User: What surface of the Clostridia ribosomal silencing factor RsfS does this minibinder cover?

Target: MTPEQTLEAIVRAADSKKARDITAIRVFEQTTLTDYFVVMTGTSTTHIRALSEEIELKLKREHEVVPHHIEGITSNWILMDYTSVVVHIFLEEARELYAIERLWSDAQKVDVEPYLVKKEEEAK

Starting binder: MSEVEKALEEMKERNKKKLRRYLKEVWPEISDEEDKEYLKRFVEYLLRKLDERTEELEKEYREAARQ

Folding the sequences together gives this model.
């Protein structure tokens, strides 16, 4: 799969499991670390674990892609390294504290809206 | 060393400085000593990945140049 196909699969899986605030950042011009970073928010430690499991399951079943590395950095932060895409799953407070997105503030954000499943308007 | 390899090495060194600065800036915001250690390990992981990925690109360039 291309890096863009991998990115799409990750975002679709995360969205299907209700990840919040999914941000993708295109970094291949700024670093050799990876092509994309993806950052998202879960609502609880149980939820971020479920997001990680859904991403891993969907990518393996539907695309036969496995991560190079998965690590619970803290109980509030999971890293999934898909080589060309690195995924960060945070609780909101951890996302704000670690501010990983600031590292790449000079990079272009990717419009992930096309990858999201259309939903009925939710009551707020 | 070729122009491409020199550019890749310079990018790698800039990114290493950026990662180390990031660690230094976030470190005082963390109150839990275990979380500080986990952040350090995360930064060390990225530093290793940067070295490995940069070397891979340099090898690919050298292979293409021979062909």
């Amino acid at each position: 799969m291309t890096p863009e196909q991998t990115l799409e699969a990750i975002v679709r899986a995360a969205d299907s499991k209700k990840a919040r605030d999914i941000t993708a950042i295109r970094v291949f011009e700024q670093t050799t670390l990876t092509d994309y970073f993806v950052v998202m928010t879960g609502t609880s430690t149980t939820h971020i674990r479920a997001l990680s499991e859904e991403i891993e399951l969907k990518l393996k079943r539907e695309h036969e892609v496995v991560p190079h590395h998965i690590e619970g950095i803290t109980s509030n932060w999971i890293l999934m390294d898909y080589t060309s895409v690195v995924v960060h799953i945070f609780l909101e407070e951890a996302r704000e504290l670690y501010a990983i997105e600031r590292l790449w503030s000079d990079a272009q954000k990717v419009d992930v809206e096309p990858y999201l499943v259309k939903k009925e308007e939710e009551a707020k | 060393m070729s122009e491409v390899e020199k550019a890749l090495e310079e990018m790698k060194e800039r990114n290493k400085k950026k990662l180390r600065r990031y660690l230094k800036e976030v470190w005082p915001e963390i109150s839990d000593e275990e979380d500080k250690e986990y952040l350090k390990r995360f930064v060390e992981y990225l530093l290793r990945k940067l070295d490995e990925r940069t070397e891979e690109l340099e090898k690919e360039y050298r292979e293409a140049a021979r062909q």

Advisor: Its two helices cover the target's loop from Q30 to L33, a sheet face bearing W77, L79, D81 and H88, and a helical patch around Y98, I100 and L103. All structures and binding effects here are computed, not measured.

User: Summarise the binding consequence of M to H at position 11 and Y to I at 38. Binder M11 rests against target Q30 and T31, and Y38 against target I73 and T74.

Advisor: Reduced binding is predicted. H11 makes no lasting contact, and I38 shifts to target T74, W77 and Y98. Weaker loop packing may contribute, though either substitution could be responsible.

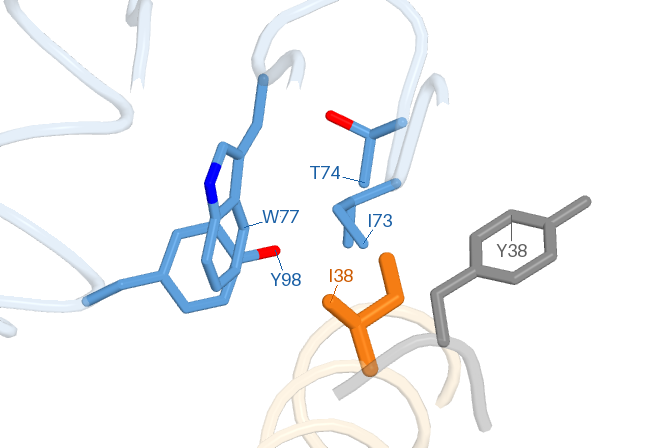
Y to I at 38 (old side chain gray, new orange), with target I73, T74, W77 and Y98 in blue. In every panel, a dashed line is a polar contact in that particular model; the text follows the consensus of the predictions, so the two can differ.

User: Characterise the effect of L to T at position 50, which touches target L33.

Advisor: Unfavourable: predicted binding suffers. T50 only grazes target T32 and L33, probably being too short and polar to replace leucine.

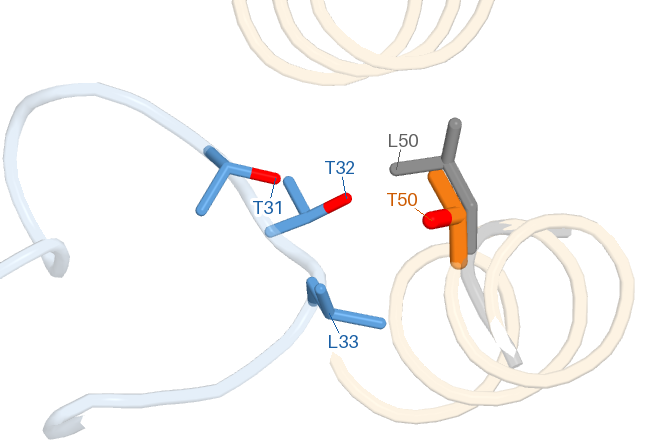
L to T at 50, with target T31, T32 and L33.

User: Which direction does affinity move with D to L at position 35, Y to F at 38 and R to G at 41? D35 grazes target T74 and Y98, Y38 meets target I73 and T74, and R41 pairs with target E71.

Advisor: Sharply downward, in the prediction. No reliable binding arrangement emerges. Glycine may cost both the salt bridge and helix stability, but its role is not isolated.

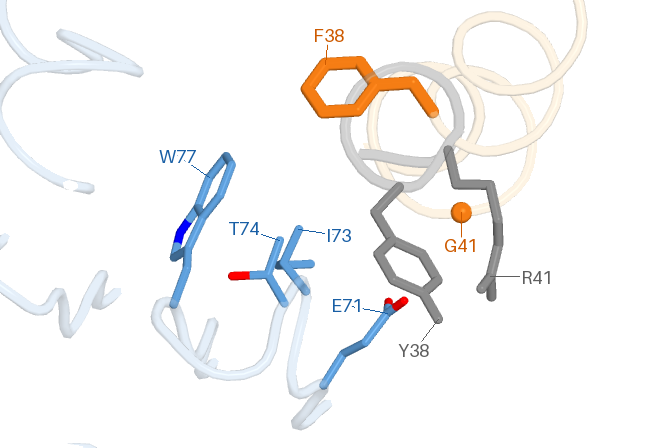
Y to F at 38 and R to G at 41, overlaid on the earlier pose, with target E71, I73 and T74.

User: Suppose Y to L at position 22 and L to F at 50 are present. Is binding poorer? Y22 hydrogen-bonds to target Y98's backbone and lies against Y98, I100 and L103; L50 meets target L33.

Advisor: Yes, it is predicted to be far poorer, with no dependable placement. Leucine cannot make tyrosine's hydrogen bond, and phenylalanine may crowd the loop.

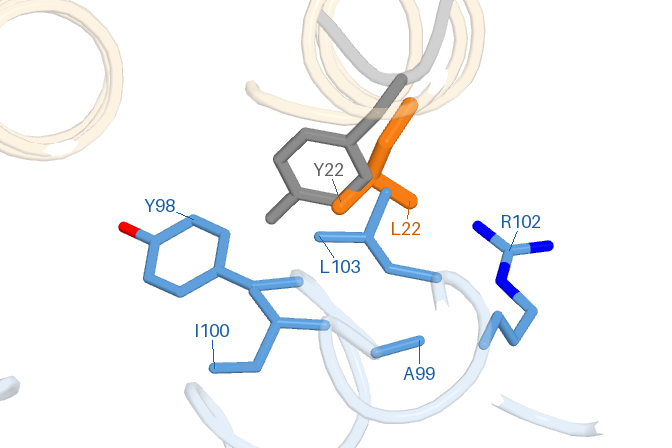
Y to L at 22, with target Y98, I100 and L103.

User: Summarise the consequence of N to H at position 15 and K to S at 49. N15 hydrogen-bonds to target Q30 and T31; K49 bonds to target L33's backbone and pairs with D81.

Advisor: Reduced binding is expected. H15 keeps the bond to target T31 and reaches L33 and W104, but S49 merely brushes target L33. The lost salt bridge is one plausible cause.

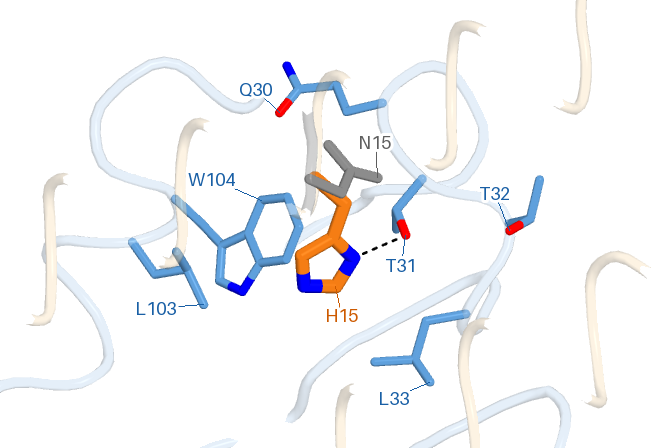
N to H at 15, with target T31, L33 and W104.

User: Characterise the effect of T to Y at position 54, which hydrogen-bonds to target T32.

Advisor: Strongly unfavourable for modelled binding. Y54 loses that bond and hardly reaches T32. Its ring probably carries the hydroxyl too far out for such a close partner.

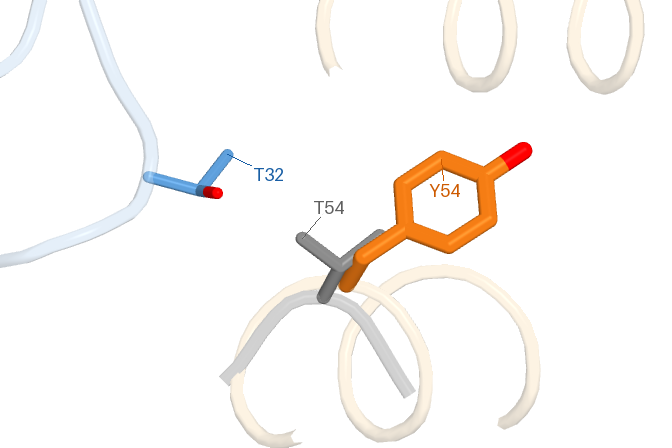
T to Y at 54, with target T32.

User: Where does affinity move with Y to T at position 22, I to S at 30 and R to K at 41? Y22 and I30 both touch target Y98, and R41 pairs with target E71.

Advisor: Downward, as computed. T22 retains only target L103, while S30 and K41 have no stable partners. Uncovering the helical patch and losing the salt bridge may both matter.

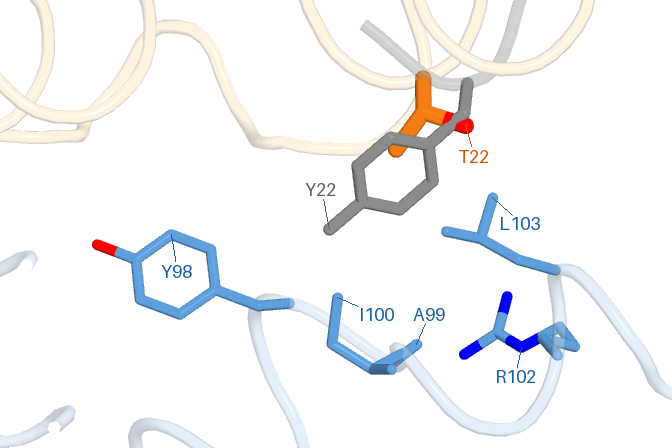
Y to T at 22, with target Y98, I100 and L103.

User: Suppose the substitution is M to Q at position 11, where methionine lies against target Q30 and T31. Is this a poorer binder?

Advisor: No, it is predicted to be a better one, and it becomes the working design. Q11 keeps that packing and hydrogen-bonds to target E29's backbone. A long, flexible amide seems to suit this loop edge.

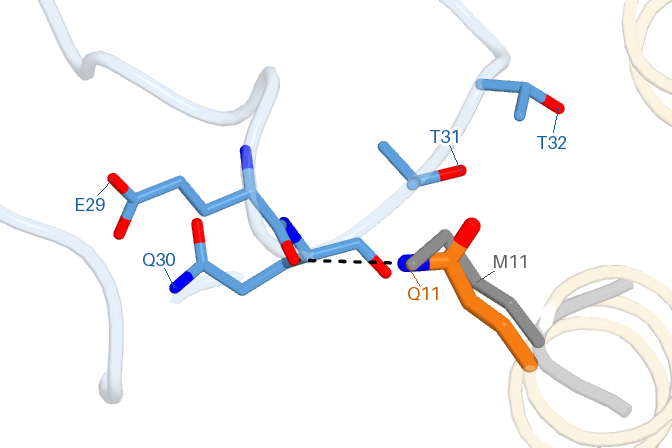
M to Q at 11, with target E29, Q30 and T31.

User: Summarise the consequence of L to F at position 50 alone, beside target L33.

Advisor: Greatly reduced binding is predicted. F50 still meets L33, but binder N15, K49 and T54 lose hydrogen bonds to the target loop. The ring probably pushes its neighbours out of position.

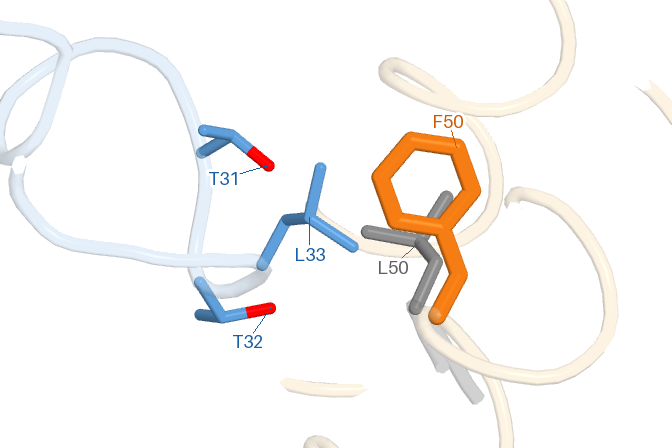
L to F at 50, with target T31, T32 and L33.

User: Characterise a trial of D to T at position 35, Y to H at 38 and L to R at 50. D35 skims target T74 and Y98, Y38 meets target I73 and T74, and L50 meets target L33.

Advisor: Very unfavourable for predicted binding. T35 settles against target L97 and Y98, and H38 against T74 and Y98, but R50 scarcely touches target L33. Binder N15 and T54 again lose loop bonds. Charge beside a hydrophobic residue may outweigh the gains.

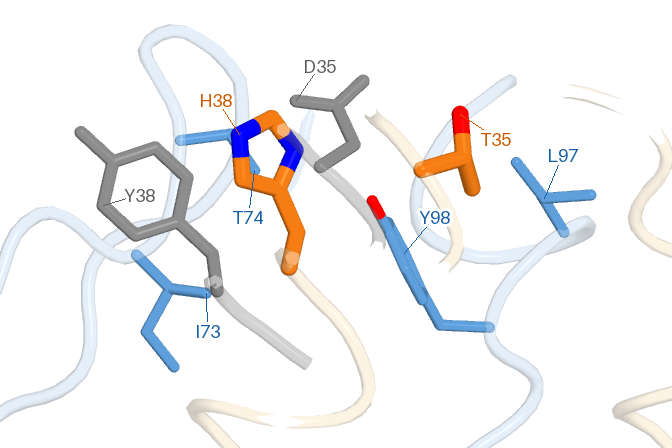
Y to H at 38 and D to T at 35, with target T74, L97 and Y98.

User: Which way does affinity move with N to T at position 15 and F to Y at 42? N15 bonds to target Q30 and T31; F42 sits against target W77, H88 and I100.

Advisor: Upward, in the prediction, so both join the working design. T15 keeps the bond to target T31, and Y42 preserves its packing while hydrogen-bonding to target H88. That hydroxyl plausibly helps, although neither substitution is tested alone.

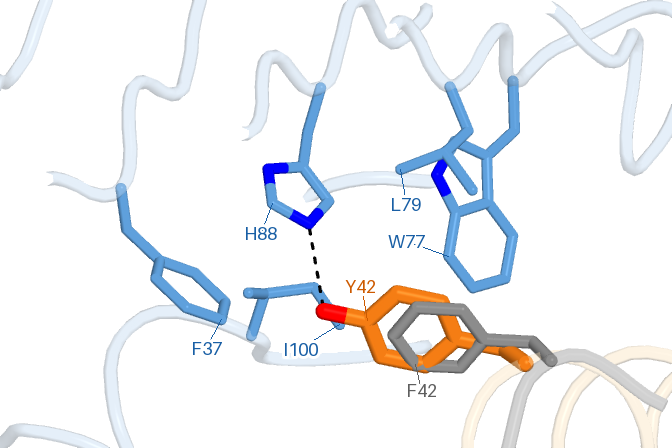
F to Y at 42, with target W77, H88 and I100.

User: Suppose L to Q at position 8 and T to Q at 54 are present. Is binding poorer? L8 grazes target T32, and T54 hydrogen-bonds to it.

Advisor: Yes, far poorer as modelled. Q8 has no persistent contact, and Q54 only brushes T32. As with tyrosine, a longer side chain at 54 seems unable to reproduce threonine's bond.

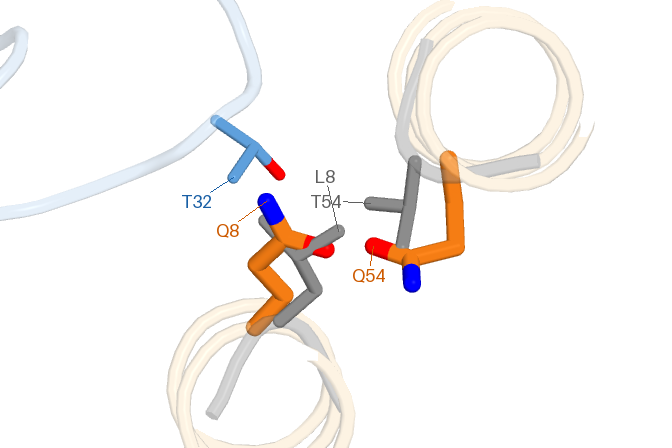
T to Q at 54 and L to Q at 8, with target T32.

User: Summarise the consequence of L to P at position 19, Y to T at 42 and R to E at 53. L19 touches target L103, Y42 target W77, H88 and I100, and R53 skims the target around D35.

Advisor: Greatly reduced binding is expected, and no trustworthy complex emerges. Proline may disrupt the helix, threonine removes a central ring, and glutamate may repel target D35.

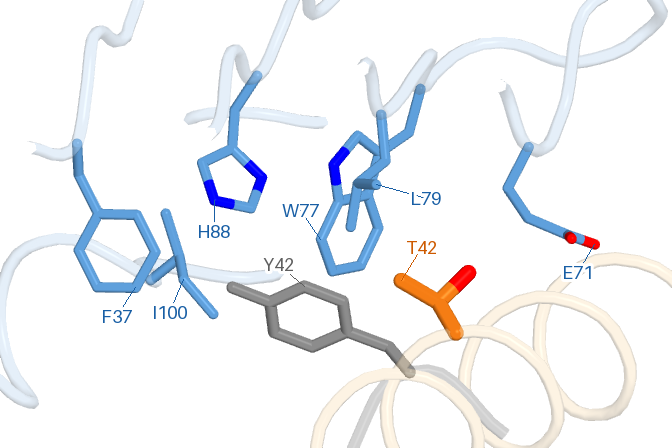
Y to T at 42, with target W77, H88 and I100.

User: Characterise the effect of Y to R at position 38 and D to S at 51. Y38 now touches target T74, while D51 has no regular partner.

Advisor: Neutral: predicted binding is about the same, and neither is kept. R38 grazes target S75 and Y98, and S51 stays unengaged, suggesting that neither original side chain is essential.

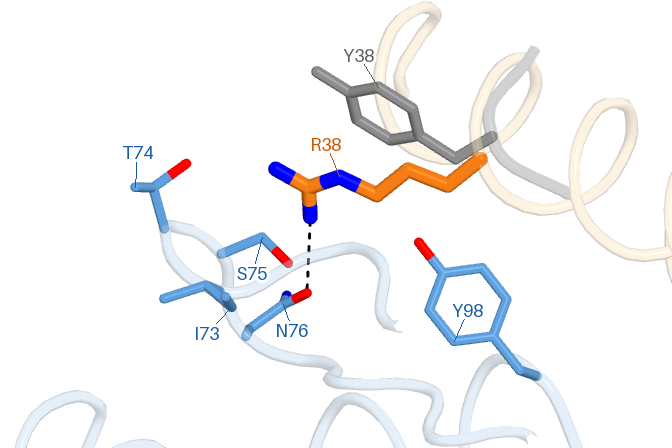
Y to R at 38, with target T74, S75 and Y98.

User: Where does affinity move with K to M at position 18, Y to R at 38 and L to M at 46? K18 touches target L103 and W104 and pairs with D106; Y38 meets target T74, and L46 target L33.

Advisor: Upward, as computed, and all three enter the working design. M18 keeps the packing without the salt bridge, R38 lies against target I73 and T74, and M46 spans target L33 and L79. Fuller hydrophobic coverage may explain the gain, but no single substitution can be credited.

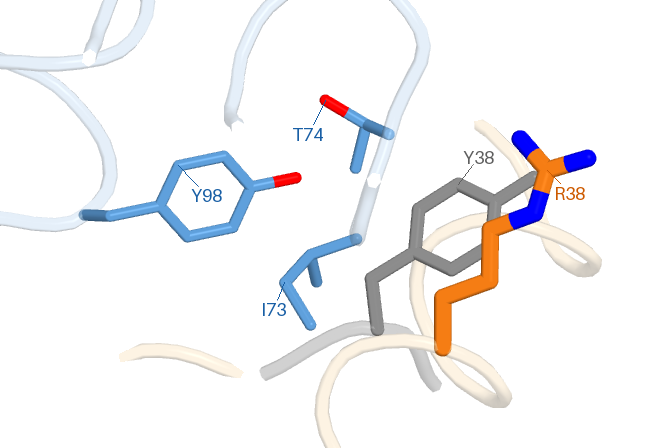
Y to R at 38, with target I73, T74 and Y98.

User: Suppose Q to Y at position 11, K to I at 49 and R to Y at 53 are present. Is binding poorer? Q11 bonds to target E29, while K49 and R53 pair with target D81 and D35, respectively.

Advisor: Yes, it is predicted to be much poorer. Y11 touches target T32, I49 touches target L33, and Y53 hydrogen-bonds to target D81. These contacts probably cannot replace the lost salt bridges and backbone bonds.

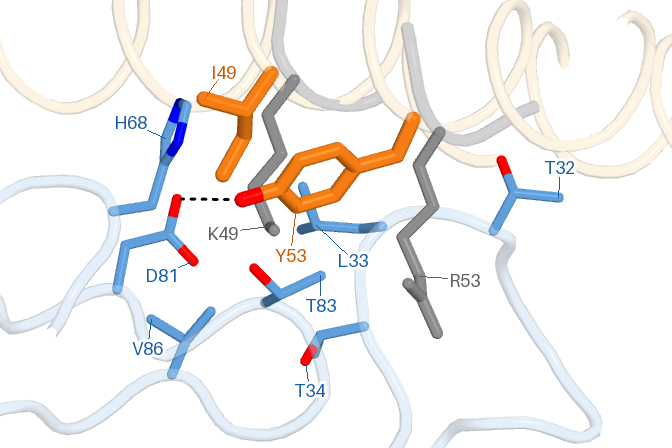
R to Y at 53 and K to I at 49, with target L33, D81 and T83.

User: Which design is best overall?

Advisor: The one carrying Q11, T15, M18, R38, Y42 and M46, with a confidently modelled interface and far better predicted binding than the start: MSEVEKALEEQKERTKKMLRRYLKEVWPEISDEEDKERLKRYVEYMLRKLDERTEELEKEYREAARQ

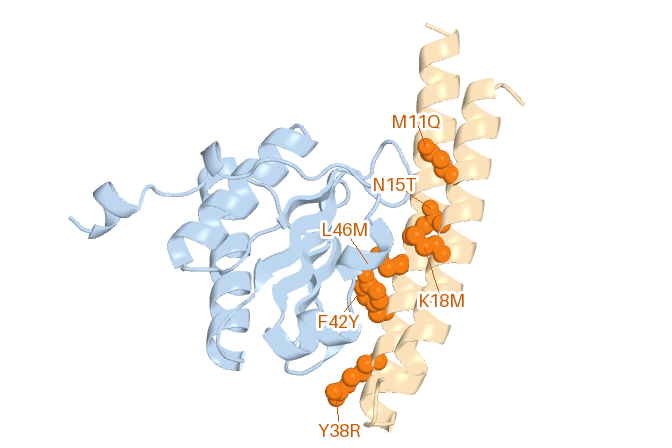
The final complex, with the target pale blue, the binder pale orange and changed side chains as orange spheres.

User: What does this target want from a binder?

Advisor: Along the target's loop, the predictions favour precisely placed hydrogen bonds from binder Q11, T15 and T54, with leucine at 50 against target L33. Over the sheet, they favour an aromatic ring at 42, where tyrosine can bond to target H88, with hydrophobic M46 nearby. Binder Y22 and M18 cover the helical patch, while positive K49 and R53 meet target D81 and D35. Position 38 appears more tolerant.

The predictions argue against small polar, aromatic or charged replacements at 50 and longer side chains at 54. Less directly, since those substitutions come in groups, they also discourage removing the rings at 22 and 42, losing the positive charges at 49 and 53, or putting glycine or proline within the helices.